The target is a NUDIX hydrolase from Pelagibacterium.

Target sequence: MKPDACSIALFHNLSVFIIQRRYEPFRGLWTLPGGRIEAGESPSECVTRELFEETGFLIEMPRHVLTETIGKGDKRFKLAVFAAIHPFRAPLPSDEIMAWDWTEPDHFAGLETTPNLGKIVRACAAHLEMYDGDL

Starting nanobody, numbered sequentially along the chain: QVQLQESGGGLVQAGGSLRLSCAASGYTVSTRASGWYRQAPGKEREFVAAILVSGMTIYADSVKGRFTISRDNAKNTVYLQMNSLKPEDTAVYYCAAYDVENNDPDYWGQGTQVTVSS

The two are predicted to dock like this:
Amino acid sequence: MKPDACSIALFHNLSVFIIQRRYEPFRGLWTLPGGRIEAGESPSECVTRELFEETGFLIEMPRHVLTETIGKGDKRFKLAVFAAIHPFRAPLPSDEIMAWDWTEPDHFAGLETTPNLGKIVRACAAHLEMYDGDL
Amino acid sequence: QVQLQESGGGLVQAGGSLRLSCAASGYTVSTRASGWYRQAPGKEREFVAAILVSGMTIYADSVKGRFTISRDNAKNTVYLQMNSLKPEDTAVYYCAAYDVENNDPDYWGQGTQVTVSS
């Protein structure tokens, strides 16, 4: 089945890049950058485009890690999650984000996050270590 | 050593078309992402379009369906075809090349003025 949206975990050492959403869904919550897949767009193309539009960060070949189903029953929402290593730097943030940070997952407890953010980020980190060996 | 030179700007009526060129030297255009940005008076420079090493293209929402970025490796040149131009497309247009290490748009041309009259 095709995913509805995409997101990406960018790592620099132990830190992951997170944003605080300005608009619905999840207005005001911290999460990974991402957005809805457009017609005719692959999940990889979606995540590359969304990341660039939201942050100015450019990546060429994000690695797909998992597709997570959010919600239950007829309101299920499929999210394709990608990961990559990226230099530590400040974004050029779009109007769609209220705030951003490079932070370690242990600090998520002090933030209001989207559901499963910690679980997803840990899966992404484990995936990169297994296949790339460097994080 | 990396140098970018834009050309093809000018005055055009709304609804018209214009093609910008960005001649590159000091590197091969297929080895880096390239982009077009624009800056209107009193506004910050904004993203217009990019073409990645893979050939994937990215467009700002305001230009999707009207503008097309492309490159010609034989001529070492990046293009921006601008169709259905609107007065709000009036700006100085800049070509950029992304740094291969940090993926920032670190190299810029001098800019070319595009003016769209109503």

The structures and binding effects described here, however plausible, are computed rather than measured.

## Step 1: Asn103→Ile

Asn103, in the binder's CDR3, rests against target Leu58 and hydrogen-bonds to its backbone. Prediction places Asn103→Ile below the starting design, which remains the baseline. The variant has no reliable bound pose, so contacts cannot explain the result, although an isoleucine side chain cannot form that hydrogen bond.

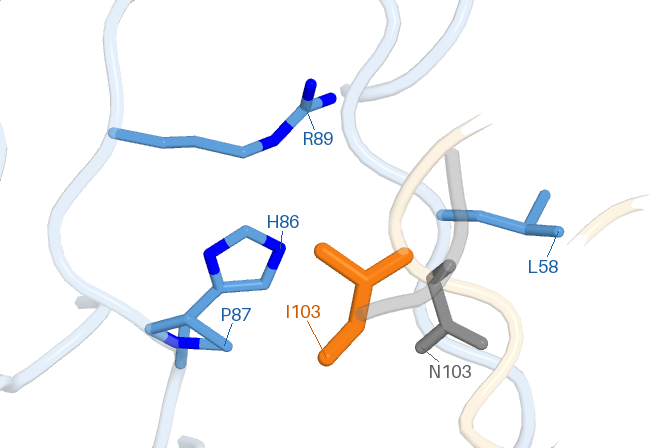
Asn103→Ile, with the old side chain gray, the new one orange, and target Leu58, His86, Pro87 and Arg89 blue. The close-ups each come from a single predicted structure, whose polar contacts are dashed; the text counts only contacts that most of the models share.

## Step 2: Leu52→Tyr/Ser54→His

In CDR2, Leu52 lies against target Leu58 and Glu60, while Ser54 only grazes Glu60. The binder with both substitutions is expected to bind less avidly than the baseline, and the pair is dropped. No dependable pose emerges. Two larger rings may crowd the interface, but their effects cannot be separated here.

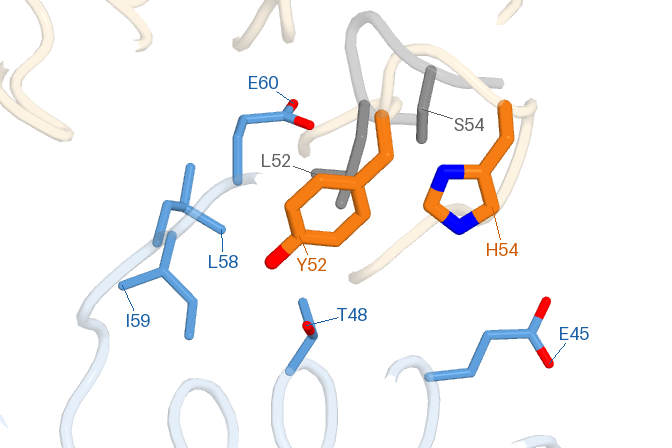
Leu52→Tyr/Ser54→His near target Glu45, Thr48, Leu58 and Glu60.

## Step 3: Ile58→Leu

The binder's Ile58, in CDR2, contacts Arg49 and Phe52 on a target helix. Ile58→Leu enters as a predicted improvement and becomes the baseline. Leucine touches the same residues, so the gain probably comes from shape: moving the branch one carbon outward may fit the helix surface better.

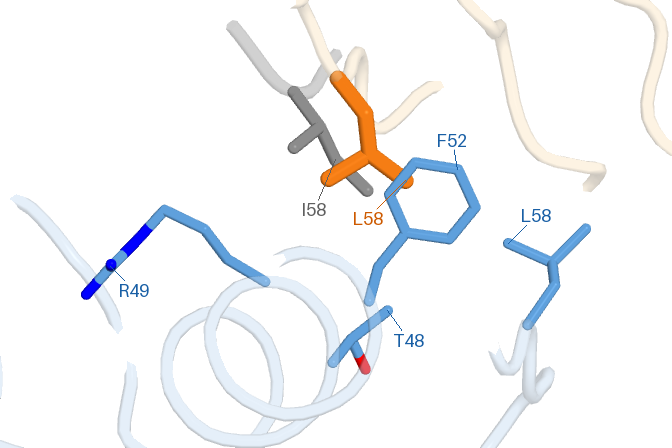
Ile58→Leu beside target Thr48, Arg49, Phe52 and Leu58.

## Step 4: Asn103→Gly

This substitution removes the CDR3 side chain that bonds to the backbone of target Leu58. Modelling ranks Asn103→Gly below the baseline, so asparagine stays.

Glycine only brushes the target. The neighboring Asn102 gains contact with target Ile59 and bonds to the backbones of Glu60 and Ile85, while binder Leu58 loses target Arg49. The new contacts apparently fail to make up for a missing amide and a more flexible loop.

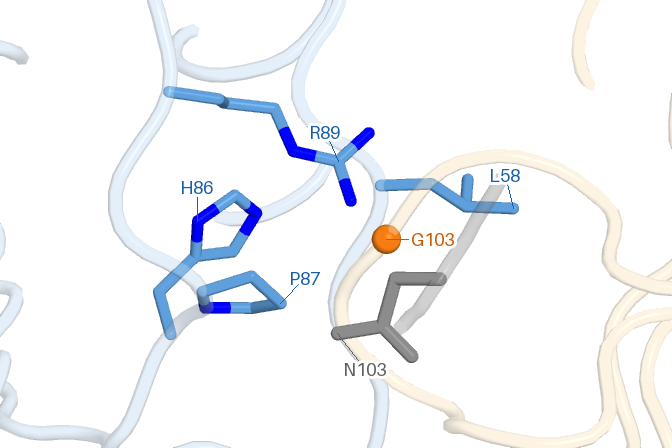
Asn103→Gly with target Leu58, His86, Pro87 and Arg89.

## Step 5: Asp104→Trp

Asp104, in CDR3, forms a salt bridge with target Arg89. With Asp104→Trp, the binder is predicted to bind far more avidly than the baseline, and the substitution is carried forward.

Tryptophan lies across target Gly56, Phe57, Arg89 and Leu92, and binder Asn103 adds a hydrogen bond to target His86 and contact with Pro87. Covering this partly nonpolar patch with a broad ring is probably worth more than a salt bridge that competes with water.

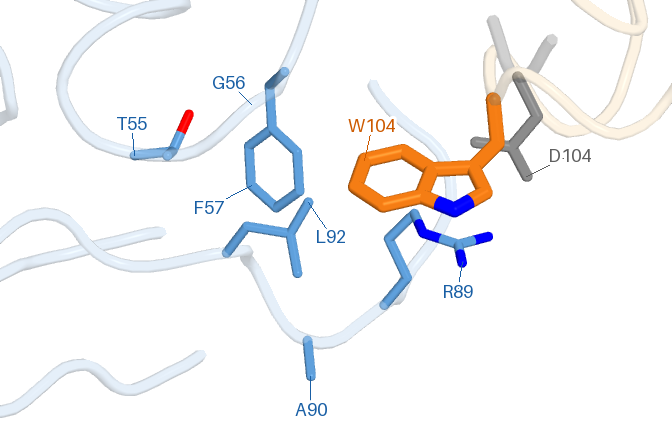
Asp104→Trp among target Gly56, Phe57, Arg89 and Leu92.

## Step 6: Leu52→His/Leu58→Val

Both leucines belong to CDR2: Leu52 meets target Leu58 and Glu60, and binder Leu58 meets target Arg49 and Phe52. The pair registers as a large predicted regression and is discarded. The variant cannot be placed on the target with confidence. Histidine is more polar and valine shorter, so either or both could weaken hydrophobic packing.

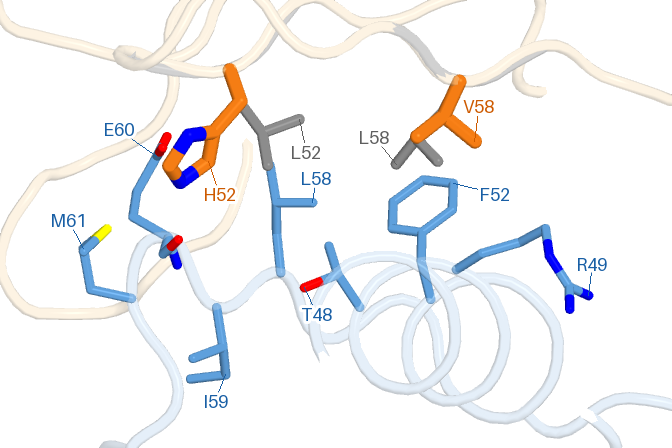
Leu52→His/Leu58→Val laid onto the earlier design's pose, with target Arg49, Phe52, Leu58 and Glu60.

## Step 7: Ser54→Arg/Asn103→Gln

Ser54 in CDR2 now bonds through its backbone to target Glu60. Asn103 in CDR3 bonds to target His86 and the backbone of Leu58, and touches Pro87. Prediction puts the double substitution above the baseline, which it replaces.

Arg54 keeps the backbone bond and adds hydrogen bonds to target Ser44, Thr48 and the Glu60 backbone. Gln103 rests on target His86 and Pro87 without asparagine's hydrogen bonds. Arginine's long reach is a plausible source of the gain, but this step isolates neither substitution.

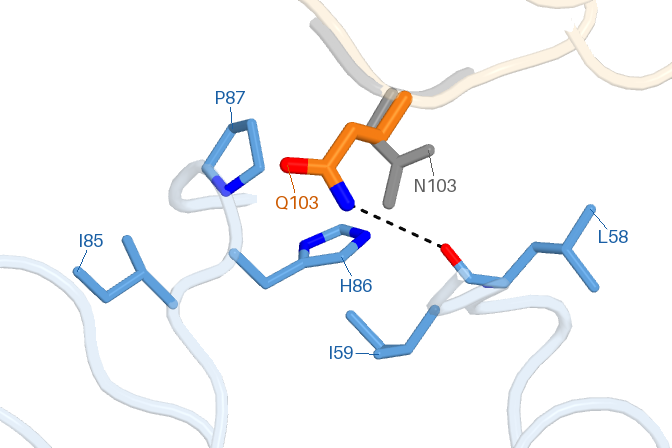
Asn103→Gln with target Leu58, Ile85, His86 and Pro87.

## Step 8: Tyr98→Arg

Tyr98, in CDR3, leans on target Leu58. The binder with Tyr98→Arg is expected to bind much less avidly than the baseline, so tyrosine is retained.

Arg98 still touches that leucine and bonds to the backbone of target Gly56. However, binder Arg54 loses its bonds to target Ser44 and Thr48, and Gln103 leaves target His86. A flexible, charged chain may support the interface less well than a ring at this nonpolar spot.

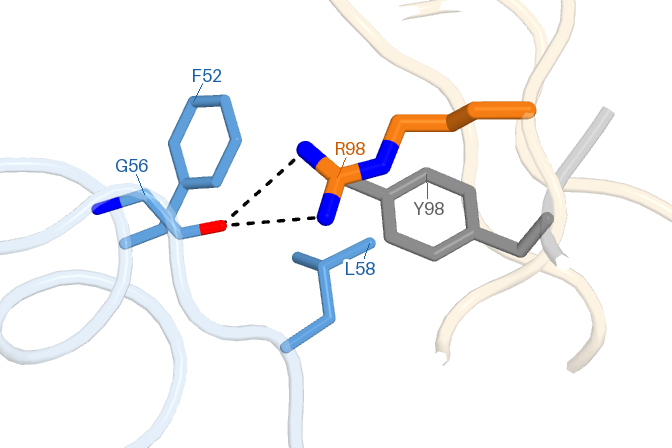
Tyr98→Arg beside target Phe52, Gly56 and Leu58.

## Step 9: Asn102→Ser

Asn102, in CDR3, makes only glancing contact with target Pro87 and Arg89. Asn102→Ser enters as essentially no predicted change, and the baseline keeps asparagine. Serine just skims Pro87, which suggests that neither side chain contributes much.

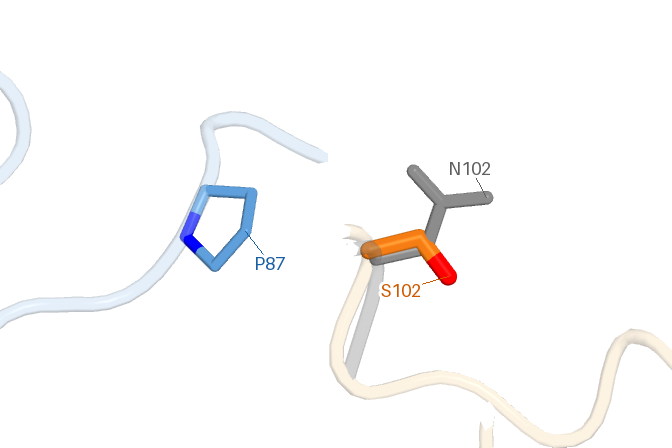
Asn102→Ser near target Pro87.

## Step 10: Arg54→Leu

Arg54 links CDR2 to target Ser44, Thr48 and Glu60 through hydrogen bonds. Modelling places Arg54→Leu far below the baseline, and arginine stays.

Leucine touches target Met61 but makes none of those bonds, while binder Gln103 gains one to the backbone of target Leu58. This single substitution supports the inference that arginine's polar network matters and that nonpolar contact is a poor replacement.

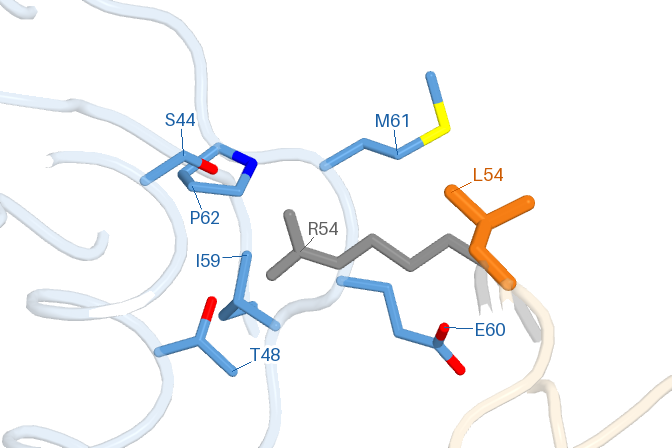
Arg54→Leu with target Ser44, Thr48, Glu60 and Met61.

## Step 11: Val53→Lys

Val53, in CDR2, sits against target Glu60 and also bonds to it through the binder's backbone. The Val53→Lys binder is predicted to bind far less avidly than the baseline and is set aside.

Lysine keeps the backbone bond but loses the packing and forms no salt bridge. Binder Arg54 exchanges its bonds to target Ser44 and Thr48 for contact with Met61. Compact valine may help position its neighbor, and a nearby opposite charge does not guarantee an ion pair.

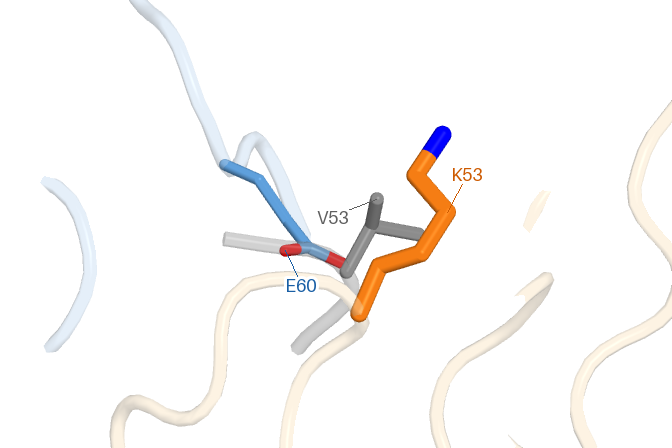
Val53→Lys beside target Glu60.

## Step 12: Trp104→Glu

Trp104, in CDR3, covers target Gly56, Phe57, Arg89 and Leu92. Trp104→Glu counts as a predicted regression from the baseline and is not kept.

Glutamate forms a salt bridge with target Arg89, which also gains a bond to the backbone of binder Asn102. The ring's contacts disappear, however, along with those of Gln103 to target His86 and Pro87. Charge pairing again seems less valuable than broad packing.

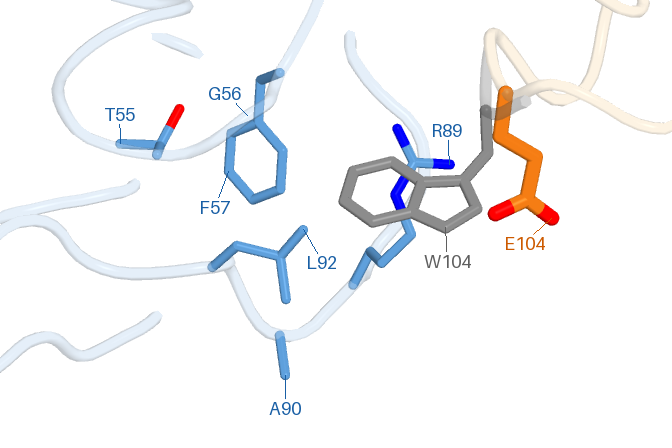
Trp104→Glu among target Gly56, Phe57, Arg89 and Leu92.

## Step 13: Leu52→Tyr

Leu52, the CDR2 contact with target Leu58 and Glu60, now changes alone. Prediction ranks Leu52→Tyr far below the baseline, so leucine remains. No trustworthy pose shows why. Since every variant with a ring here fares poorly, the site may need leucine's aliphatic shape.

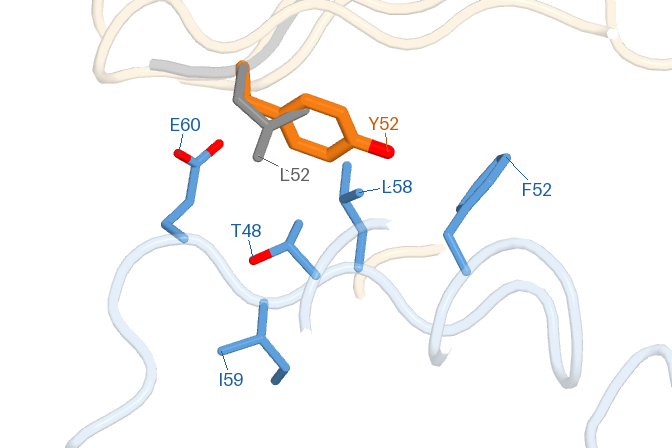
Leu52→Tyr laid onto the earlier design's pose, with target Thr48, Phe52, Leu58 and Glu60.

## Step 14: Trp104→Asp

This substitution restores the starting CDR3 residue in place of the ring spanning target Gly56, Phe57, Arg89 and Leu92. The binder is expected to bind less avidly than the baseline, and tryptophan is kept. Aspartate touches target Arg89 and recovers the salt bridge, and the backbone of binder Asn102 bonds to the same arginine. As with glutamate, leaving the rest of the patch uncovered is the likely cost.

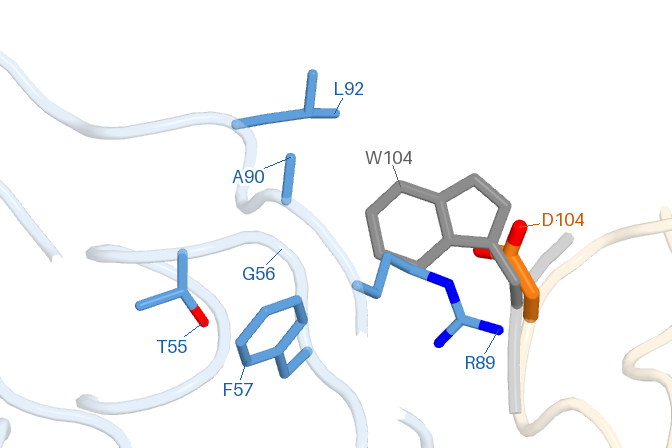
Trp104→Asp with target Gly56, Phe57, Arg89 and Leu92.

## Step 15: Leu58→Ile

Binder Leu58, in CDR2, rests on target Arg49 and Phe52. Returning it to isoleucine enters as a large predicted regression, leaving the baseline unchanged.

Isoleucine retains only Phe52, and binder Arg54 loses its bonds to target Ser44 and Thr48. New contacts from binder Tyr98 and Gln103 apparently do not compensate. The position of one branch may affect how all of CDR2 sits on the helix.

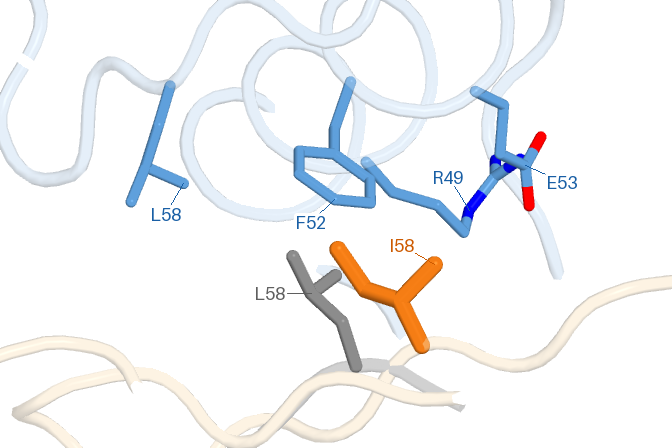
Leu58→Ile beside target Arg49, Phe52, Glu53 and Leu58.

## Step 16: Ala33→Met

Ala33, in CDR1, scarcely reaches target Leu58 and Glu60. Modelling puts Ala33→Met far below the baseline, so alanine stays.

Methionine contacts target Phe52 and Leu58, and binder Tyr98 and Gln103 gain hydrogen bonds to the target's backbone. These added contacts do not explain the result, though the longer side chain may crowd the surrounding loops.

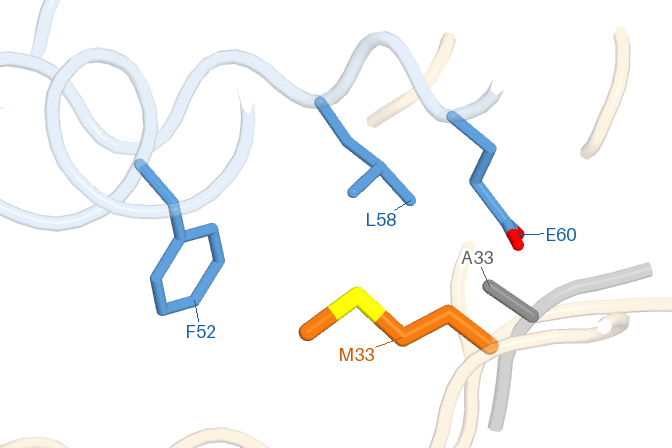
Ala33→Met near target Phe52, Leu58 and Glu60.

## The resulting design

The best design carries Ser54→Arg/Ile58→Leu/Asn103→Gln/Asp104→Trp. It is predicted to bind far better than the starting nanobody, and its interface is modelled with confidence.

Final sequence: QVQLQESGGGLVQAGGSLRLSCAASGYTVSTRASGWYRQAPGKEREFVAAILVRGMTLYADSVKGRFTISRDNAKNTVYLQMNSLKPEDTAVYYCAAYDVENQWPDYWGQGTQVTVSS

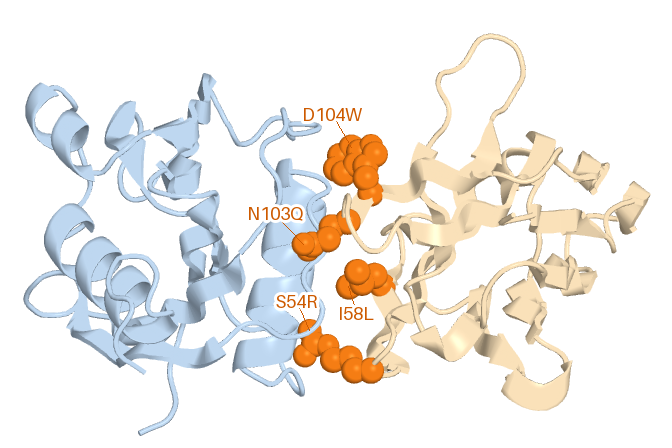
The whole final complex, with the target pale blue, the binder pale orange and the side chains that differ from the start as orange spheres.

The predictions favor a binder that covers target Phe52 and Leu58 with closely fitting hydrophobic side chains: leucines at binder positions 52 and 58 and tyrosine at 98. Framework Phe47 and CDR2 Met56 also contact the target helix, but are untested. Beside this core, the predictions favor compact Val53 against target Glu60, a long hydrogen-bond donor, Arg54, reaching target Ser44 and Thr48, and a broad aromatic, Trp104, over target Phe57, Arg89 and Leu92. An amide appears to suit binder position 103, while 102 accepts asparagine or serine.

On the binder, the predictions disfavor rings at 52, lysine at 53, leucine at 54, β-branching at 58, arginine at 98, isoleucine or glycine at 103, acids in place of Trp104, and methionine's bulk at 33.